# Designing an antibody against an HxlR-type helix-turn-helix protein

The binder covers a largely helical surface of an HTH hxlR-type domain-containing protein from bacteria, including a loop that joins two helices. It is an antibody Fv with a heavy and a light chain. Every structure and binding effect here is a model's prediction, plausible but unmeasured.

Target: MHTFKGKEYPCCTSLTMGVIGGKWKTVIIYHLIEGPLRYSELRKQMPSVTERTLSLQLKTLESDGIIDRKVYTTKPPLKVEYMLTDLGKSLIPLINAIADWGRKADEV

Starting design: VH: QVQLQQPGTDLVKPGASVKLSCKASGYTFTSYYMHWVKQRPGQGLEWIGNILPLSGSTNQNEKFKNKATLTVDKSSSTAYMHLSSLTSEDSAVYYCAILKGHLRYWGQGTTLTVSS VL: DIVMTQSQKFMSTSVGDRVSVTCKASQNVLGQVAWYQQKPGQSPKALIYSASNRLSGVPDRFTGSGSGTDFTLTISDVQSEDLTEYFCEQTLSLPRTFGGGTKLEIK

Numbering runs sequentially along each chain, following no antibody scheme. Binder residues are marked heavy or light; all others belong to the target. The starting design is the first lead.

## Design 1

Is heavy Gly101 to His predicted to gain affinity? No, it stays about level, and the current lead stands. This CDR-H3 glycine has no steady contact, whereas histidine lies against Asn96 and Asp100 and hydrogen-bonds to Asp100. Two lost hydrogen bonds may offset that: heavy Lys100 to the Tyr30 backbone, and light Tyr49 to Asp100.

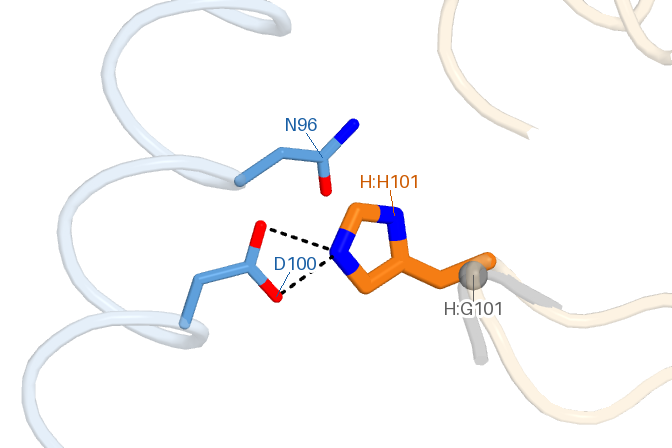
Heavy Gly101 to His beside Asn96 and Asp100, with the old side chain gray, the new orange and target residues blue. These views use one predicted model apiece and draw its polar contacts as dashes; the discussion ignores those that don't recur across predictions.

## Design 2

Heavy Leu52 to Ile with light Tyr49 to Val: good idea or bad? Bad; predicted binding drops sharply. Heavy Leu52 in CDR-H2 only grazes the target, while the framework residue light Tyr49 hydrogen-bonds to Asp100 and Arg103, which valine's side chain cannot do. The complex cannot be modelled reliably, so the cause remains uncertain.

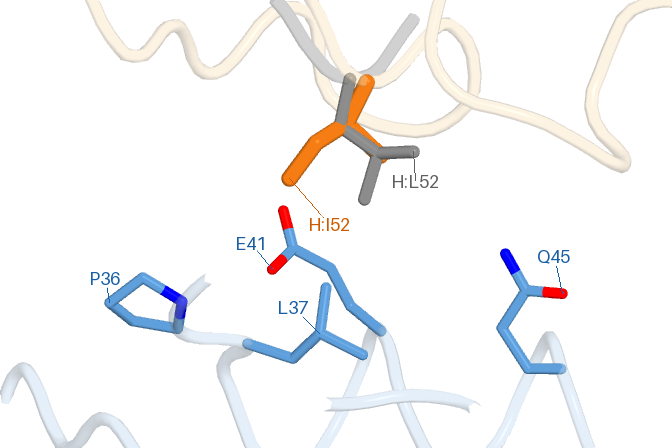
Heavy Leu52 to Ile, with Pro36, Leu37, Glu41 and Gln45.

## Design 3

Do heavy Tyr33 to His and heavy Asn59 to Leu help or harm predicted binding? They help, and this becomes the current lead. The CDR-H1 histidine still rests on Glu34 but gives up tyrosine's hydrogen bond to the Pro36 backbone. In CDR-H2, leucine turns asparagine's glancing contact into packing against Pro36, a plausible nonpolar match. Either edit could be responsible.

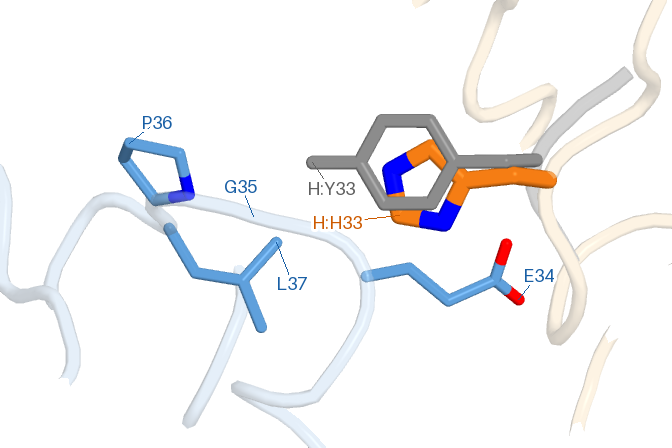
Heavy Tyr33 to His, with Glu34, Gly35, Pro36 and Leu37.

## Design 4

Could heavy Leu54 to Val and heavy Ser55 to Gly boost binding? Yes, the model favors them, and both join the current lead. Valine keeps leucine's contact with Lys44 but loses Gln45, and glycine surrenders serine's hydrogen bond to Glu41. In exchange, heavy Leu52 packs against Glu41 and heavy Ser57 gains a backbone hydrogen bond there. Smaller residues may let CDR-H2 settle closer.

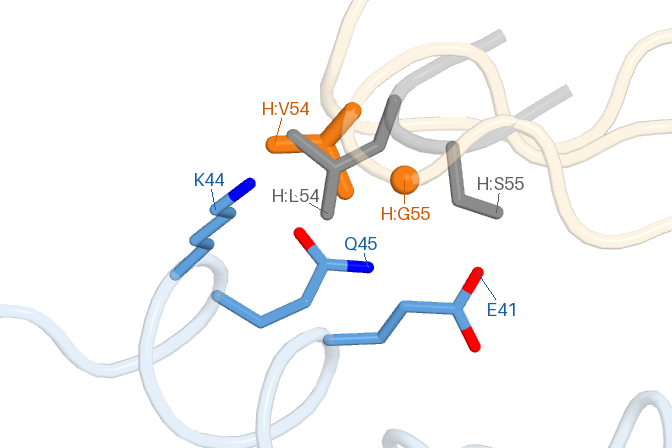
Heavy Leu54 to Val and Ser55 to Gly, with Glu41, Lys44 and Gln45.

## Design 5

Is light Leu30 to His expected to raise affinity? No, it lowers it. This CDR-L1 leucine skims Lys89, Ser90 and Pro93, while histidine presses against the latter two. The added contact does not explain the decline, though a polar ring may suit this spot poorly.

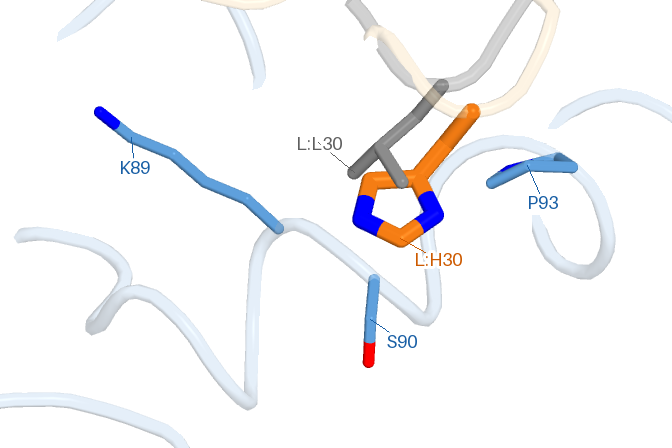
Light Leu30 to His, with Lys89, Ser90 and Pro93.

## Design 6

Is heavy Leu52 to Pro with heavy Gly55 to Ser a good idea? No, modelled binding drops. Proline still meets Glu41 and serine restores hydrogen bonds to it, but heavy Ser57 loses both of its own. The Gln45 hydrogen bond also shifts from heavy Ser31 to heavy Thr30, and heavy Lys100 gains a salt bridge to Glu34. Either edit may distort CDR-H2.

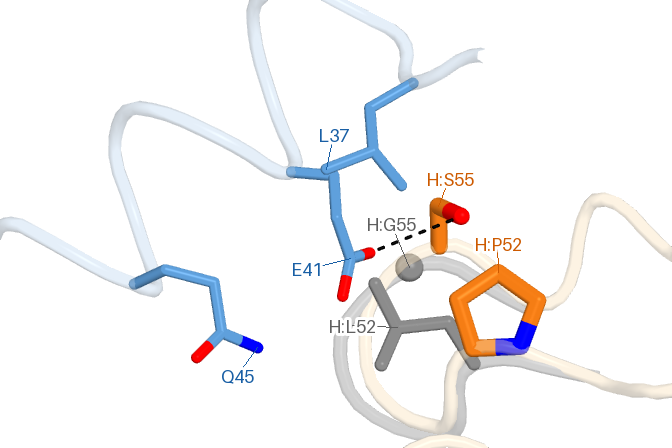
Heavy Leu52 to Pro and Gly55 to Ser, with Leu37, Glu41 and Gln45.

## Design 7

Does heavy Ser31 to Asn help or harm? Neither, really, in the prediction, so serine stays. Serine makes a backbone hydrogen bond with Gln45, whereas asparagine only brushes it. That CDR-H1 bond appears dispensable.

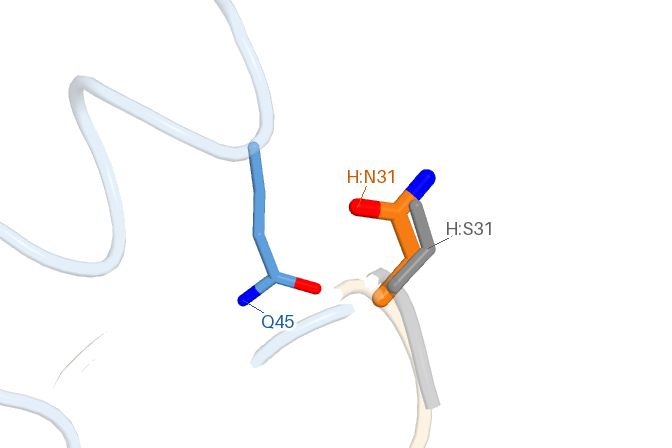
Heavy Ser31 to Asn, with Gln45.

## Design 8

Could heavy His33 to Trp and heavy Gly55 to Asn strengthen binding? No, predicted binding falls steeply. Tryptophan extends histidine's Glu34 contact to Gly35, asparagine hydrogen-bonds to Glu41, and light Asn53 bonds to Asp100. Yet heavy Ser57 again loses both bonds to Glu41. Added bulk at either position may unseat the loops.

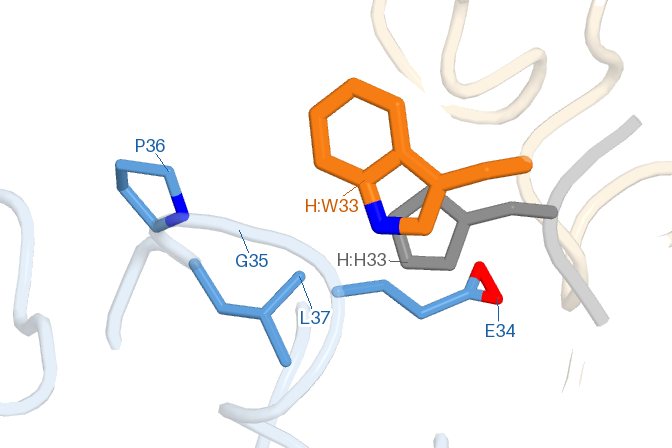
Heavy His33 to Trp, with Glu34, Gly35, Pro36 and Leu37.

## Design 9

Is heavy Gly55 to Ala a predicted affinity gain? No, it is a loss. Alanine packs against Glu41, which glycine hardly reaches, but heavy Leu52 shifts from Glu41 to Gln45, and heavy Ser57 and heavy Ser31 lose their backbone hydrogen bonds. Even a methyl group seems to disturb this loop.

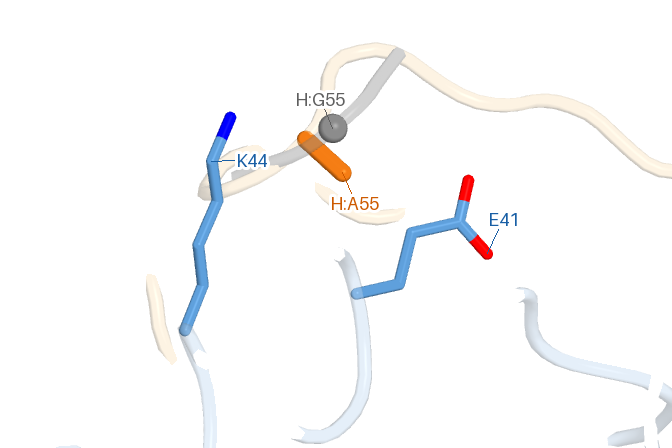
Heavy Gly55 to Ala, with Glu41 and Lys44.

## Design 10

Heavy His33 to Arg: good or bad for binding? Bad, with a large computed drop. Arginine keeps the Glu34 contact and hydrogen-bonds to the Pro36 backbone, and heavy His102 bonds to Asp100. However, heavy Lys100 loses its hold on Tyr30 and Glu34. A second long, positive side chain may crowd or repel it.

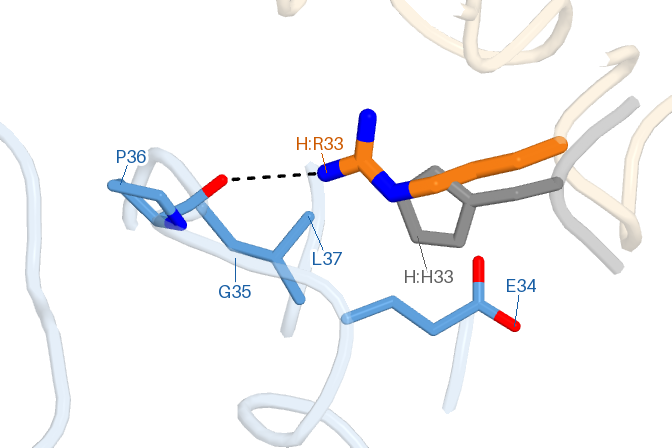
Heavy His33 to Arg, with Glu34, Gly35, Pro36 and Leu37.

## Design 11

Does light Leu30 to Ile help or harm predicted binding? Neither, and leucine stays. Isoleucine sits more closely against Ser90 and Pro93, as histidine did, but without the penalty. The position seems to prefer aliphatic side chains while gaining little from closer contact.

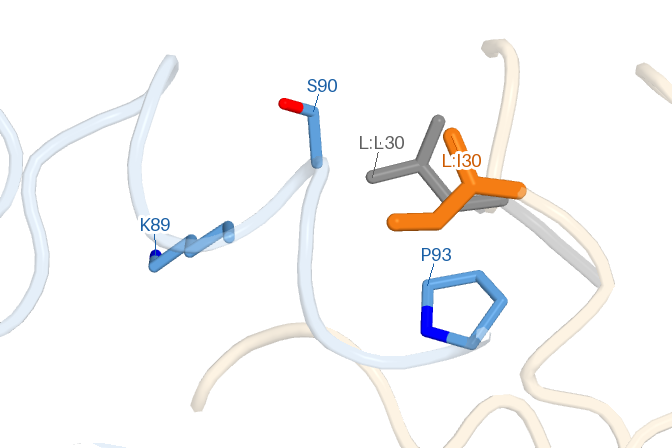
Light Leu30 to Ile, with Lys89, Ser90 and Pro93.

## Design 12

Could heavy Gly55 to Tyr boost binding? No, it is predicted to weaken it greatly. Tyrosine reaches far beyond glycine, hydrogen-bonding to Arg38 and lying against Arg38 and Glu41. Heavy Ser57 once more loses its backbone bond to Glu41, suggesting that loop shape outweighs the new contacts.

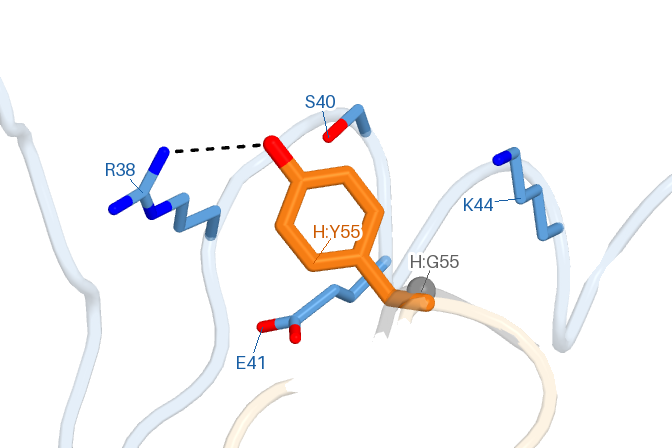
Heavy Gly55 to Tyr, with Arg38, Ser40, Glu41 and Lys44.

## Design 13

Are heavy Val54 to Ala and heavy Leu99 to Ile expected to gain affinity? No, they reduce it. Alanine trades valine's packing on Lys44 for a backbone hydrogen bond, and the CDR-H3 isoleucine, like leucine, only grazes Glu34. Heavy Asn50, light Gln32 and light Leu92 gain contacts, but heavy Lys100 lets go of Tyr30 and Glu34, which may matter more.

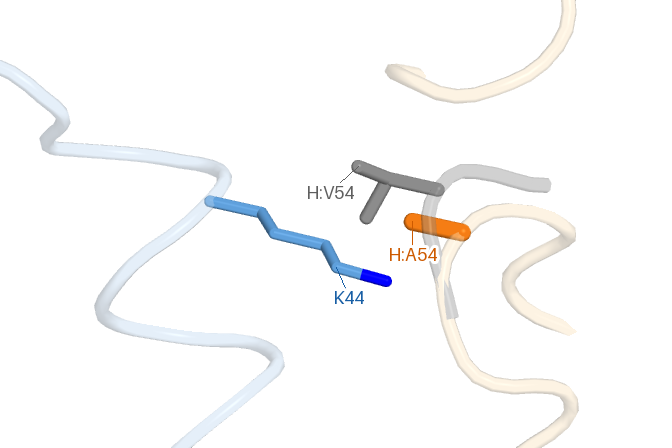
Heavy Val54 to Ala, with Lys44.

## Design 14

Is heavy Gly101 to His, made on the current lead, a good idea? Yes, predicted affinity rises, and this becomes the current lead. As in design 1, histidine adds contact with Asn96 and Asp100, taking over the Asp100 hydrogen bond from light Tyr49. This time heavy Lys100 keeps its Tyr30 bond, heavy Asn50 bonds to the Glu34 backbone, heavy Leu52 meets Leu37, and the heavy Gly56 backbone bonds to Glu41. The intervening edits may let both sides of the interface engage together.

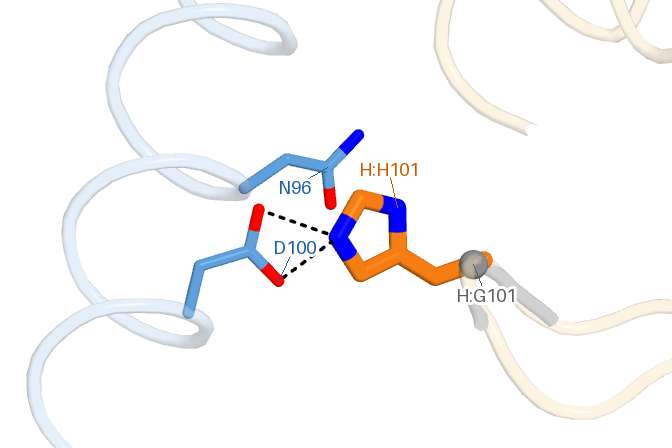
Heavy Gly101 to His, with Asn96 and Asp100.

## Design 15

Do heavy Ser31 to His and heavy Lys100 to Trp help or harm? They harm predicted binding severely. Histidine keeps the backbone bond with Gln45 and adds packing. Tryptophan covers Tyr30, Ile33 and Glu34 and hydrogen-bonds to Tyr30, but cannot replace lysine's salt bridge to Glu34. Although heavy His33 gains a bond to Glu34, the recent gains at heavy Asn50, Leu52 and Gly56 vanish. The lost charge is a likely, though unisolated, cause.

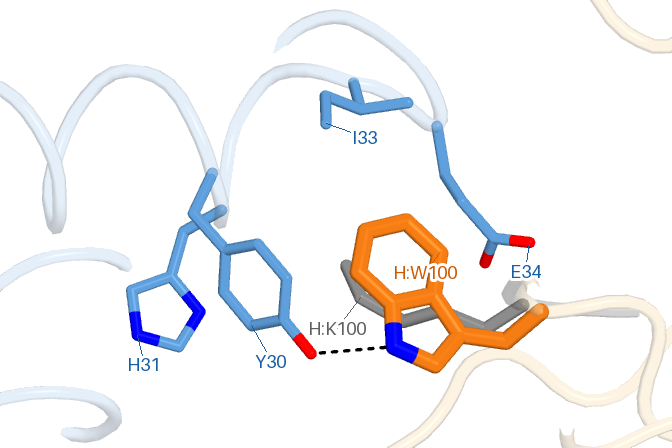
Heavy Lys100 to Trp, with Tyr30, His31, Ile33 and Glu34.

## Design 16

Could heavy Gly55 to Tyr with light Ser50 to His boost binding? No, modelled binding drops a long way. Tyrosine now hydrogen-bonds to Ser40 and lies against Glu41. The CDR-L2 histidine packs against Asn96, which serine only skims, and bonds to Asp100. CDR-H3 finds new partners, but heavy His33, His35 and Asn50 all lose contacts with Glu34. Tyrosine was already costly alone, so the histidine's effect is unclear.

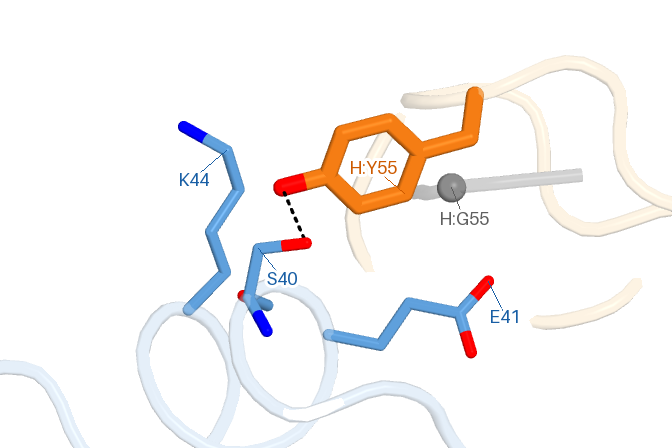
Heavy Gly55 to Tyr, with Ser40, Glu41 and Lys44.

## Design 17

Is heavy His102 to Tyr predicted to gain affinity? No, it reduces it. Histidine rests against Arg103, whereas tyrosine finds no lasting contact. Heavy His101 also loses Asp100, and heavy Lys100 loses its Tyr30 bond, suggesting that the larger ring unsettles CDR-H3.

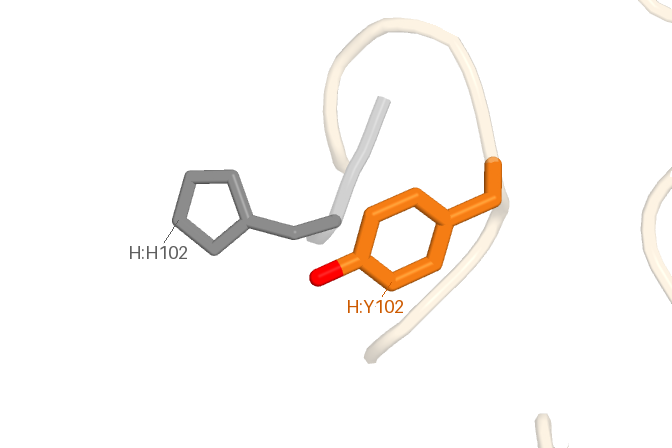
Heavy His102 to Tyr, with the old binder laid onto the new pose and no target residue close enough to draw.

## What the target wants

Design 14 is the overall best, predicted to bind far better than the start, with a confidently modelled interface. It carries five heavy-chain edits: Tyr33 to His, Leu54 to Val, Ser55 to Gly, Asn59 to Leu and Gly101 to His.

Final design: VH: QVQLQQPGTDLVKPGASVKLSCKASGYTFTSYHMHWVKQRPGQGLEWIGNILPVGGSTLQNEKFKNKATLTVDKSSSTAYMHLSSLTSEDSAVYYCAILKHHLRYWGQGTTLTVSS VL: DIVMTQSQKFMSTSVGDRVSVTCKASQNVLGQVAWYQQKPGQSPKALIYSASNRLSGVPDRFTGSGSGTDFTLTISDVQSEDLTEYFCEQTLSLPRTFGGGTKLEIK

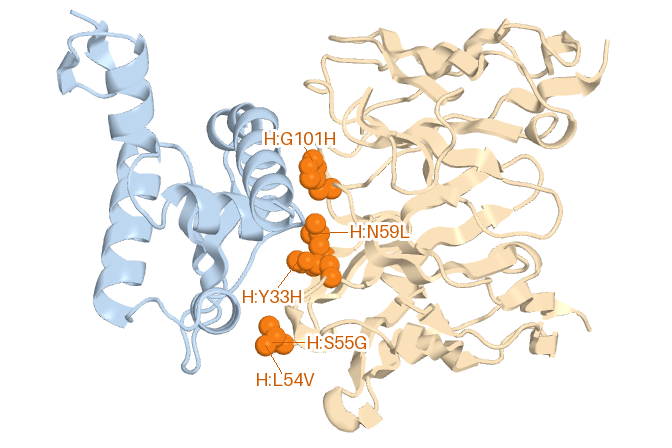
The final complex, with the target pale blue, the binder pale orange and side chains that differ from the start as orange spheres.

The predictions favor surrounding Glu34 with hydrogen-bonding partners, heavy His35 and Asn50, a compact ring at heavy 33, and a positive heavy Lys100 that also holds the Tyr30 backbone. Around Glu41 and Lys44, they favor aliphatic heavy Leu52 and Val54, with glycine at heavy 55 and hydrogen bonds from heavy Gly56 and Ser57.

Along the helix bearing Asn96, Asp100 and Arg103, the favored partners are polar: histidines at heavy 101 and 102, light Gln32 and light Tyr49. Leucine or isoleucine suits light 30 beside Pro93.

The models argue against a side chain at heavy 55, arginine at heavy 33, tyrosine at heavy 102 and histidine at light 30. More broadly, they disfavor new contacts that come at the expense of the networks around Glu34 and Glu41.